The target is Gar1, an H/ACA RNA-protein complex protein from Candidatus Marsarchaeota group 2: MRKLGKVLHYSKVSKRLIVKSKEADPVRGYVADKTGYIIGKVDEVFGPTGEPYFAIKPYSKIEPTKYLGEEVFLVPYSEQKGETRKGSRKASLRAGRKSSR

The starting binder is a 122-residue nanobody: QVQLQESGGGLVQAGGSLRLSCAASGNLNRIGRMGWYRQAPGKERELVAGIFYSGDTNYADSVKGRFTISRDNAKNTVYLQMNSLKPEDTAVYYCAVQLLRLGDDGGSDDYWGQGTQVTVSS

Co-folded model of the target and the binder:
Amino acid sequence: MRKLGKVLHYSKVSKRLIVKSKEADPVRGYVADKTGYIIGKVDEVFGPTGEPYFAIKPYSKIEPTKYLGEEVFLVPYSEQKGETRKGSRKASLRAGRKSSR
Amino acid sequence: QVQLQESGGGLVQAGGSLRLSCAASGNLNRIGRMGWYRQAPGKERELVAGIFYSGDTNYADSVKGRFTISRDNAKNTVYLQMNSLKPEDTAVYYCAVQLLRLGDDGGSDDYWGQGTQVTVSS
């Protein structure tokens, strides 16, 4: 896992956690809390190249306000068991009939 | 769906060691965090140690240097080696697994074991 940054706020309109990061690489992946628990996914990366903002879509069961001011971590999709960059393709083409359990 | 079976708990004197095992079975398509929690009487359940599929680990401050989490991916089993045990480590220890769902609006499900008692006598 690599450090992403602290959660600045939760946008109730977009339903996204906003993280200002020193990570310049707009890598997509899962987002974890400090204990390594996966709380959601990177949805969008925007803003200045040197200090971009990451919009994170939290899972529906996650209480987003719990994470305000908390450090969160990026987990690239390649570091996940069974994960491929074609996760949606896998779900739709061969394993997707049952992979969402 | 998914079942977790803890083993390895018991009674041990302070300074002793125990090794907990957690065997996971069922549909384990996509694993997020696997880990150990504990709950002492009158206290909230707390995370002890967590491990990712990648091998990345994390520990509660109270157990760093004494406990080691590891896993065997071929057996879908997670271990907690507990050394230099103290009476304060007395608790029921629970295995937990996070499974990640596929899809655009994916989510996760948490699965818990029944718990195994660890008692450290002074």
């Amino acid at each position: 896992m690599r450090k992403l940054g602290k959660v600045l706020h939760y946008s109730k309109v977009s339903k996204r956690l906003i993280v200002k990061s020193k990570e310049a690489d707009p890598v997509r992946g899962y987002v974890a809390d400090k204990t390594g628990y996966i709380i959601g996914k990177v949805d969008e990366v925007f803003g200045p190249t040197g200090e971009p903002y990451f919009a994170i879509k939290p899972y529906s069961k996650i209480e987003p306000t719990k994470y305000l001011g908390e450090e969160v971590f990026l987990v690239p999709y390649s570091e996940q068991k069974g994960e491929t960059r074609k996760g949606s393709r896998k779900a739709s083409l061969r394993a997707g009939r049952k992979s969402s359990r | 769906q998914v079942q977790l079976q803890e083993s390895g708990g018991g009674l041990v004197q302070a300074g002793g060691s125990l090794r907990l095992s957690c065997a996971a079975s069922g549909n384990l398509n996509r694993i997020g965090r696997m880990g150990w929690y504990r709950q002492a009487p009158g206290k909230e359940r707390e995370l002890v140690a967590g491990i990712f599929y990648s091998g990345d680990t994390n520990y509660a401050d109270s157990v760093k240097g004494r406990f080691t989490i590891s896993r065997d991916n071929a057996k879908n089993t997670v271990y907690l080696q507990m050394n230099s045990l103290k009476p304060e480590d007395t608790a029921v220890y629970y295995c937990a697994v996070q499974l990640l769902r596929l899809g655009d609006d994916g989510g996760s499900d948490d699965y818990w074991g029944q718990g195994t008692q660890v008692t450290v006598s002074s």

The site centers on Gar1's loop from T35 to I38, flanked by M1, Y30, Y59 and V75 and the lysines K41, K57 and K61. Numbering runs sequentially along each chain, without an antibody scheme.

Each candidate makes substitutions in the best design so far, the incumbent, and is compared with it. All structures and outcomes here are computed predictions about the interface, with nothing measured.

## Candidate 1: Positions 98 and 105

For Q to V at position 98 and D to V at position 105, the affinity prediction is a steep decline. In the incumbent's CDR3, Q98 rests against Gar1's Y37 and I38 and hydrogen-bonds to the I38 backbone, while D105 forms a salt bridge with Gar1's K57. Valine can supply neither polar interaction. The candidate has no reliable pose, and either substitution could be responsible.

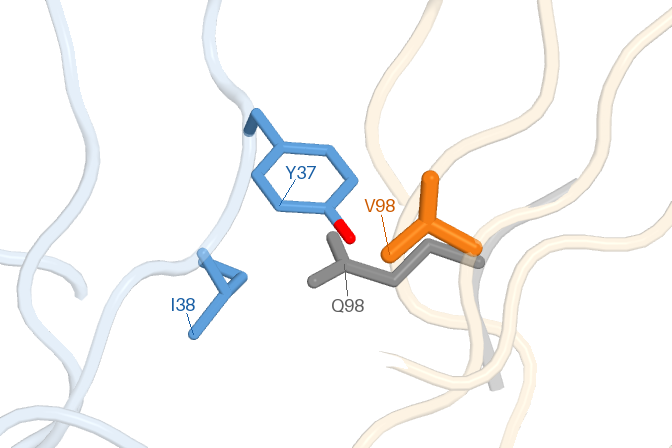
Q to V at position 98, with the old side chain gray, the new one orange, and Gar1's Y37 and I38 blue. Here and below, any dashes link polar atoms that lie close in one sampled model; the text counts only contacts that most of the models share.

## Candidate 2: Positions 52 and 100

With F to H at position 52 and L to Q at position 100, affinity will probably fall sharply. The binder's F52 covers Gar1's M1, A32, G36, I38 and V75, and its L100 nestles among Gar1's Y30, I38 and Y59. Making both more polar plausibly spoils this hydrophobic packing, though no dependable pose emerges to show how.

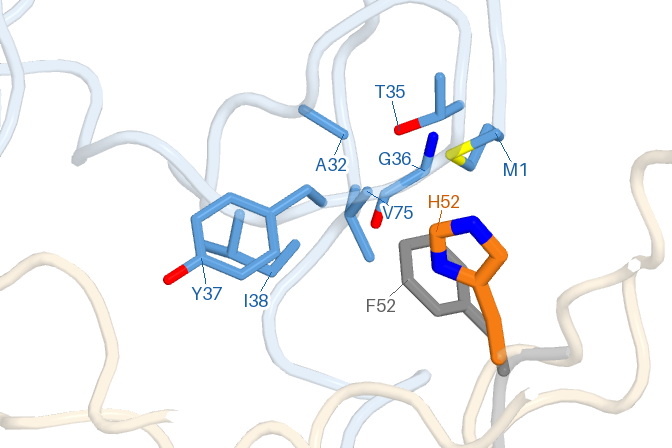
F to H at position 52, with Gar1's M1, G36, I38 and V75.

## Candidate 3: Positions 30 and 108

If we introduce R to S at position 30 and S to V at position 108, we can expect looser binding. The binder's R30 only grazes the target, but its S108 lies against Gar1's Y59 and hydrogen-bonds to K61. Losing that hydroxyl may matter, although the new pose is uncertain and the two effects cannot be separated.

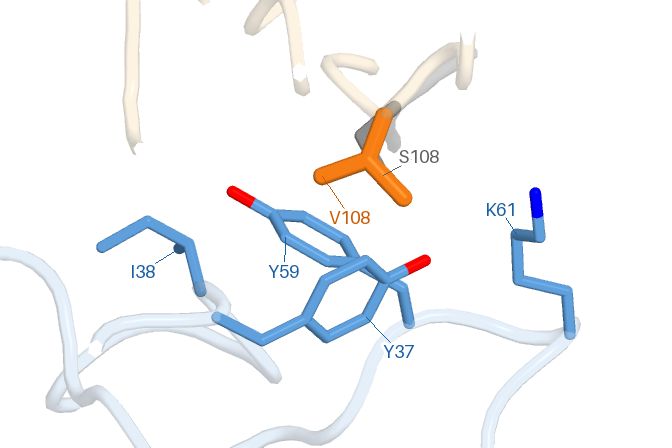
S to V at position 108, with Gar1's Y37, I38, Y59 and K61.

## Candidate 4: Positions 33 and 100

The forecast for R to L at position 33 and L to V at position 100 is a large drop in affinity. R33, in CDR1, hydrogen-bonds to the backbone of Gar1's T35 and leans on G36. Leucine cannot donate that bond, and valine at 100 has less reach toward Gar1's Y30, I38 and Y59. Either could explain why the binder finds no convincing placement.

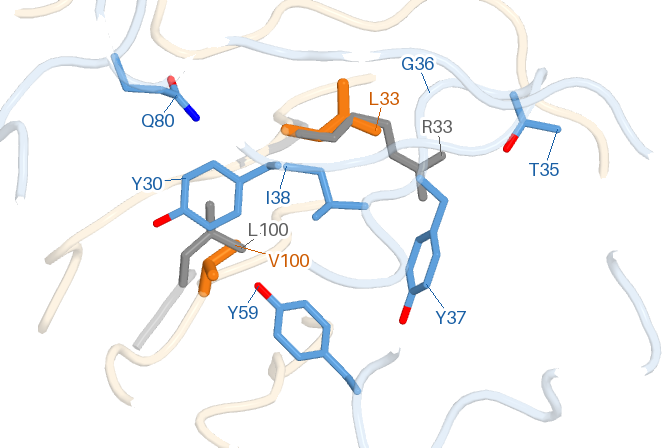
R to L at position 33 and L to V at position 100, with Gar1's Y30, T35, G36, I38 and Y59.

## Candidate 5: Position 33

Given R to E at position 33, affinity will probably decrease greatly. The binder again lacks a trustworthy pose, this time from a single change. Glutamate is shorter than arginine, oppositely charged and unable to donate a hydrogen bond to Gar1's T35 backbone, which suggests this spot needs a long donor.

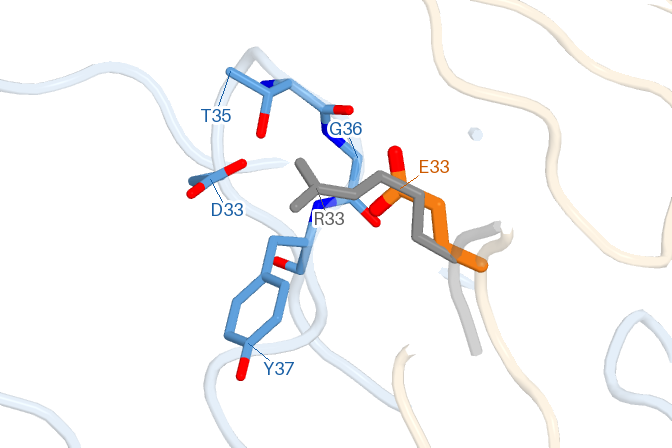
R to E at position 33, with Gar1's D33, T35, G36 and Y37.

## Candidate 6: Position 56

If we change D to L at position 56, predicted binding loosens. D56, in CDR2, sits near Gar1's E79, so removing its charge should relieve repulsion. The leucine only brushes Gar1's M1 and E79, while the binder's Y53 gains contact with Gar1's Q80. These contacts do not readily explain the decline, though an exposed hydrophobic side chain may be a poor trade.

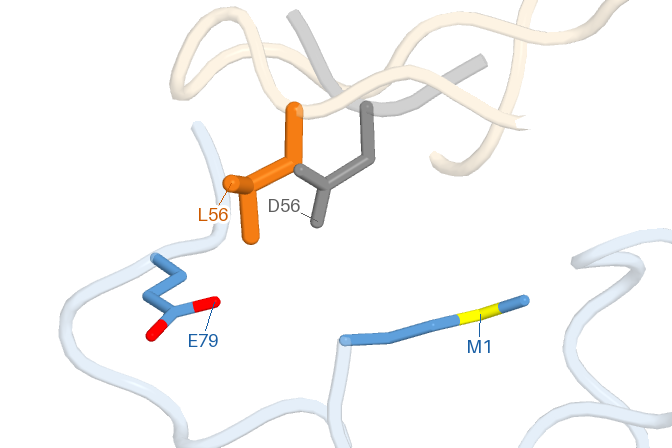
D to L at position 56, with Gar1's M1 and E79.

## Candidate 7: Positions 31 and 102

For I to V at position 31 and L to E at position 102, the affinity prediction is an improvement. Position 31, in CDR1, has no stable target contact before or after. In CDR3, L102 skims Gar1's G87, and E102 has no consistent partner. The contacts leave the gain unexplained, but both substitutions carry forward in the new incumbent.

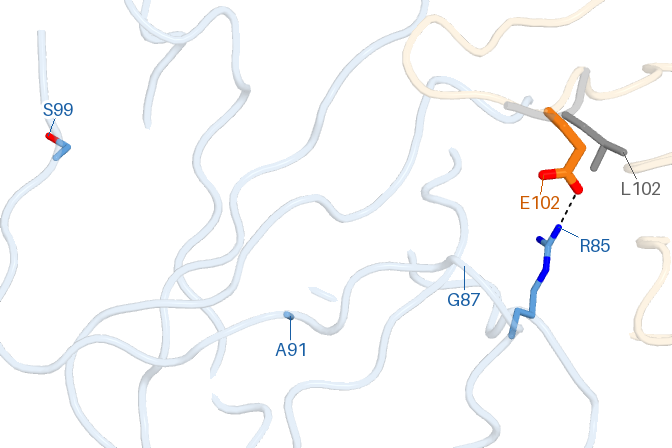
L to E at position 102, with Gar1's R85, G87, A91 and S99.

## Candidate 8: Positions 32 and 33

With G to I at position 32 and R to L at position 33, affinity will probably plunge. The incumbent's G32 lightly touches Gar1's I38, and its R33 bonds to the backbone of Gar1's T35 and G36. No reliable pose results. Isoleucine may crowd CDR1, but losing the arginine's hydrogen bonds would also fit candidates 4 and 5.

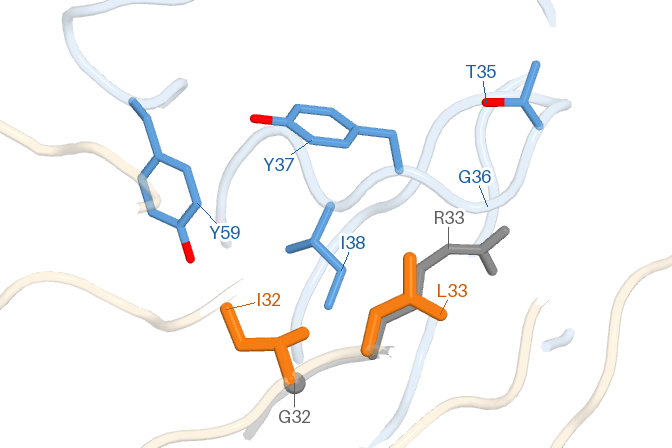
G to I at position 32 and R to L at position 33, with Gar1's T35 to I38 and Y59.

## Candidate 9: Position 110

If we introduce D to N at position 110, we can expect much looser binding. D110, in CDR3, contacts and hydrogen-bonds to Gar1's Y37 and forms a salt bridge with K61. Asparagine is nearly the same shape but neutral, and with it the binder cannot be placed with confidence. The charge appears to be important.

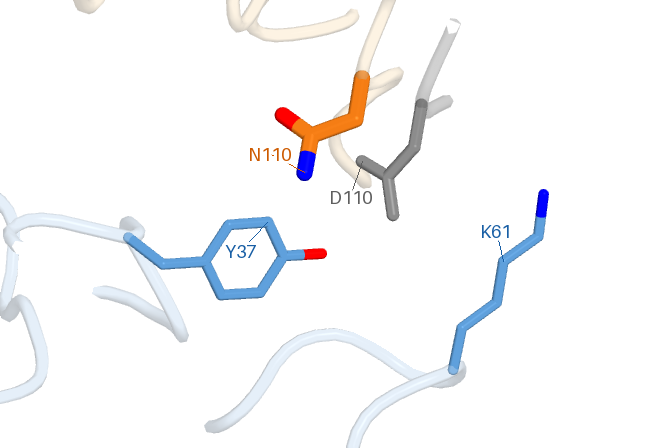
D to N at position 110, with Gar1's Y37 and K61.

## Candidate 10: Positions 53 and 105

The forecast for Y to W at position 53 and D to W at position 105 is a decline in affinity. In CDR2, W53 keeps the tyrosine's packing against Gar1's Y30 and V75 but loses its hydrogen bond to the P76 backbone. The binder's D105 by now only grazes Gar1's K57, whereas W105 settles against K57 and S60. That added packing apparently fails to offset the lost hydroxyl or charge.

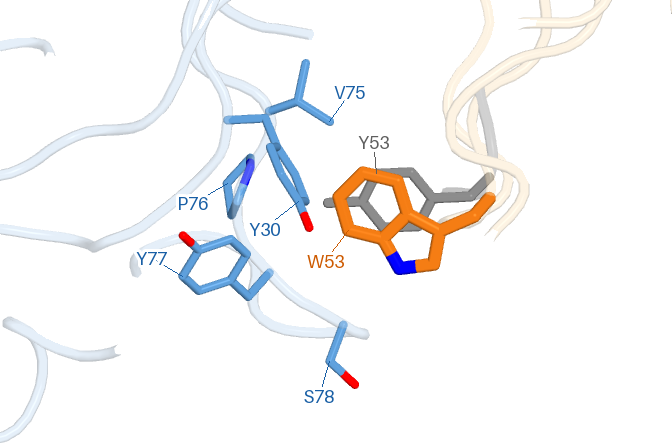
Y to W at position 53, with Gar1's Y30, V75 and P76.

## Candidate 11: Position 53

Given Y to L at position 53, affinity will probably decrease. Leucine holds no lasting target contact, giving up both the packing against Gar1's Y30 and V75 and the bond to P76. Together with candidate 10, this suggests that tyrosine's combination of ring and hydroxyl suits the position.

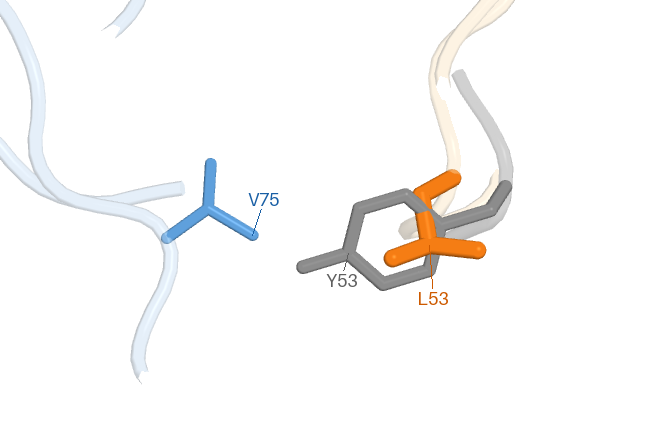
Y to L at position 53, with Gar1's V75.

## Candidate 12: Position 106

If we change G to Y at position 106, predicted binding tightens. This CDR3 glycine hardly reaches Gar1's Y59, whereas tyrosine lies against K41, K57 and Y59 and hydrogen-bonds to the backbone of both lysines. The binder's E102 also gains packing against Gar1's K41, while its D56 and D104 lose hydrogen bonds to Gar1's M1 and K57, respectively.

Lysines have long hydrocarbon stems, so a ring that covers them and anchors itself to the backbone is a likely source of the gain. This candidate becomes the incumbent.

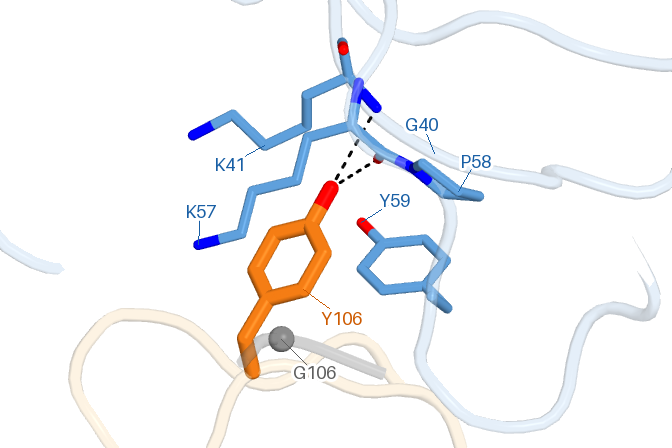
G to Y at position 106, with Gar1's K41, K57 and Y59.

## Candidate 13: Positions 52 and 58

For F to I at position 52 and N to W at position 58, the affinity prediction is an improvement. In CDR2, I52 retains contact with Gar1's M1, G36 and V75 but releases A32 and I38. The binder's N58 touches Gar1's M1 and bonds to the T35 backbone, while its replacement rests on K34 and T35.

Nearby, the binder's R33 trades its backbone bonds for a hydrogen bond to Gar1's T35 side chain and packing against Y37. The binder's D56 regains its bond to Gar1's M1. A smaller and a larger hydrophobic side chain may complement each other here, but neither can be credited alone. Both join the incumbent.

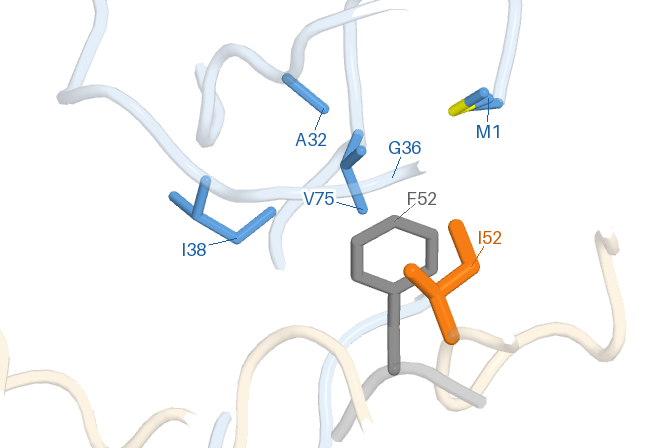
F to I at position 52, with Gar1's M1, A32, G36, I38 and V75.

## Candidate 14: Positions 28 and 30

With L to E at position 28 and R to D at position 30, affinity will probably stay about the same. Position 28, in CDR1, has no stable target contact either way. The pose moves, and binder position 30 exchanges a salt bridge with Gar1's E83 for a hydrogen bond to Gar1's Y30, perhaps an even trade. The incumbent stays.

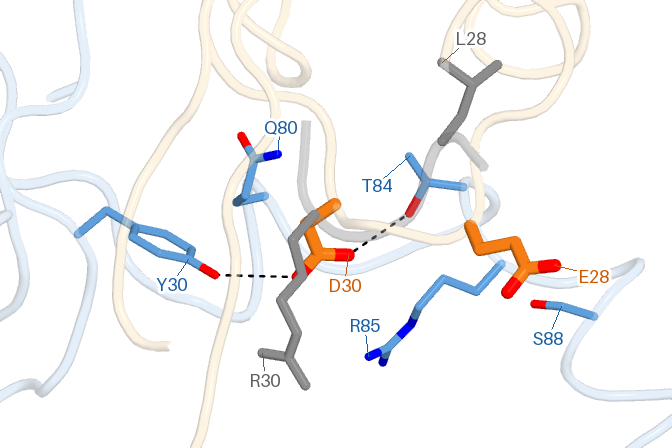
L to E at position 28 and R to D at position 30, with Gar1's Y30, Q80 and R85.

## Candidate 15: Positions 28 and 100

If we introduce L to R at position 28 and L to K at position 100, we can expect far looser binding. Position 28 still has no regular partner. The binder's K100 only brushes Gar1's Y30, abandoning the leucine's seat among Y30, I38 and Y59. The binder shifts, and its E102 loses its links to Gar1's Y30 and K41. A charge in a hydrophobic patch is the likelier cause, though it is not tested alone.

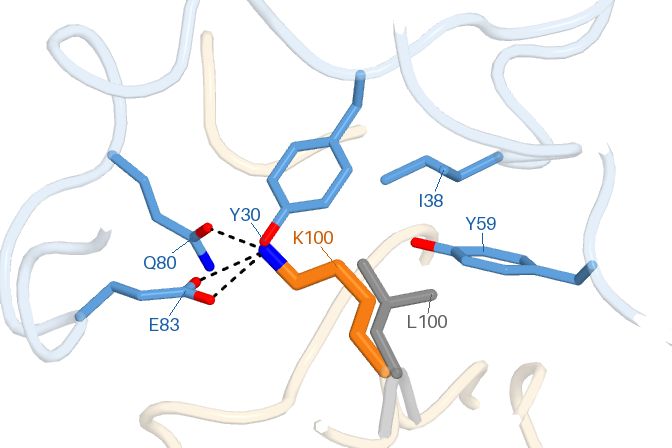
L to K at position 100, with Gar1's Y30, I38 and Y59.

## Candidate 16: Positions 98 and 106

The forecast for Q to R at position 98 and Y to G at position 106 is a steep decline in affinity. Glycine undoes candidate 12, removing the ring that covers Gar1's K41, K57 and Y59. Arginine may also be too long to reproduce glutamine's bond to Gar1's I38 backbone, but there is no dependable pose to check.

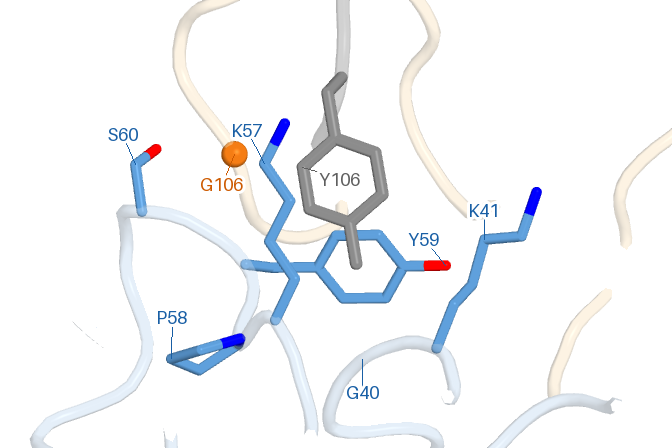
Y to G at position 106, with Gar1's K41, K57 and Y59.

## What Gar1 wants from a binder

The best design is candidate 13, with a confidently modelled interface and far better predicted binding than the start: QVQLQESGGGLVQAGGSLRLSCAASGNLNRVGRMGWYRQAPGKERELVAGIIYSGDTWYADSVKGRFTISRDNAKNTVYLQMNSLKPEDTAVYYCAVQLLREGDDYGSDDYWGQGTQVTVSS

It carries I to V at position 31, F to I at 52, N to W at 58, L to E at 102 and G to Y at 106.

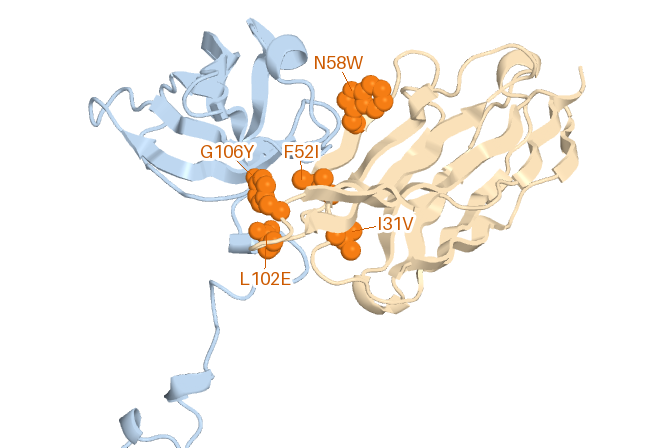
The final complex, with Gar1 pale blue, the binder pale orange and the side chains that differ from the start as orange spheres.

The predictions favor hydrogen bonds to Gar1's central loop, from an arginine at binder position 33 and a glutamine at 98. Around these they favor hydrophobic packing: leucine at 100 against Gar1's Y30, I38 and Y59, and isoleucine at 52 paired with tryptophan at 58. Tyrosine suits 106, where it combines packing with backbone bonds, and also 53, which ends up against Gar1's Q80 and K81.

Acidic side chains suit the target's lysines. The clearest case is the binder's D110 opposite Gar1's K61, and in the final model E102 likewise pairs with Gar1's K41.

The predictions argue against replacing the arginine at 33, neutralizing 110, or putting leucine at 53 or 56. With less certainty, since the substitutions come in pairs, they also discourage replacing the glutamine at 98 and making position 100 shorter, polar or charged.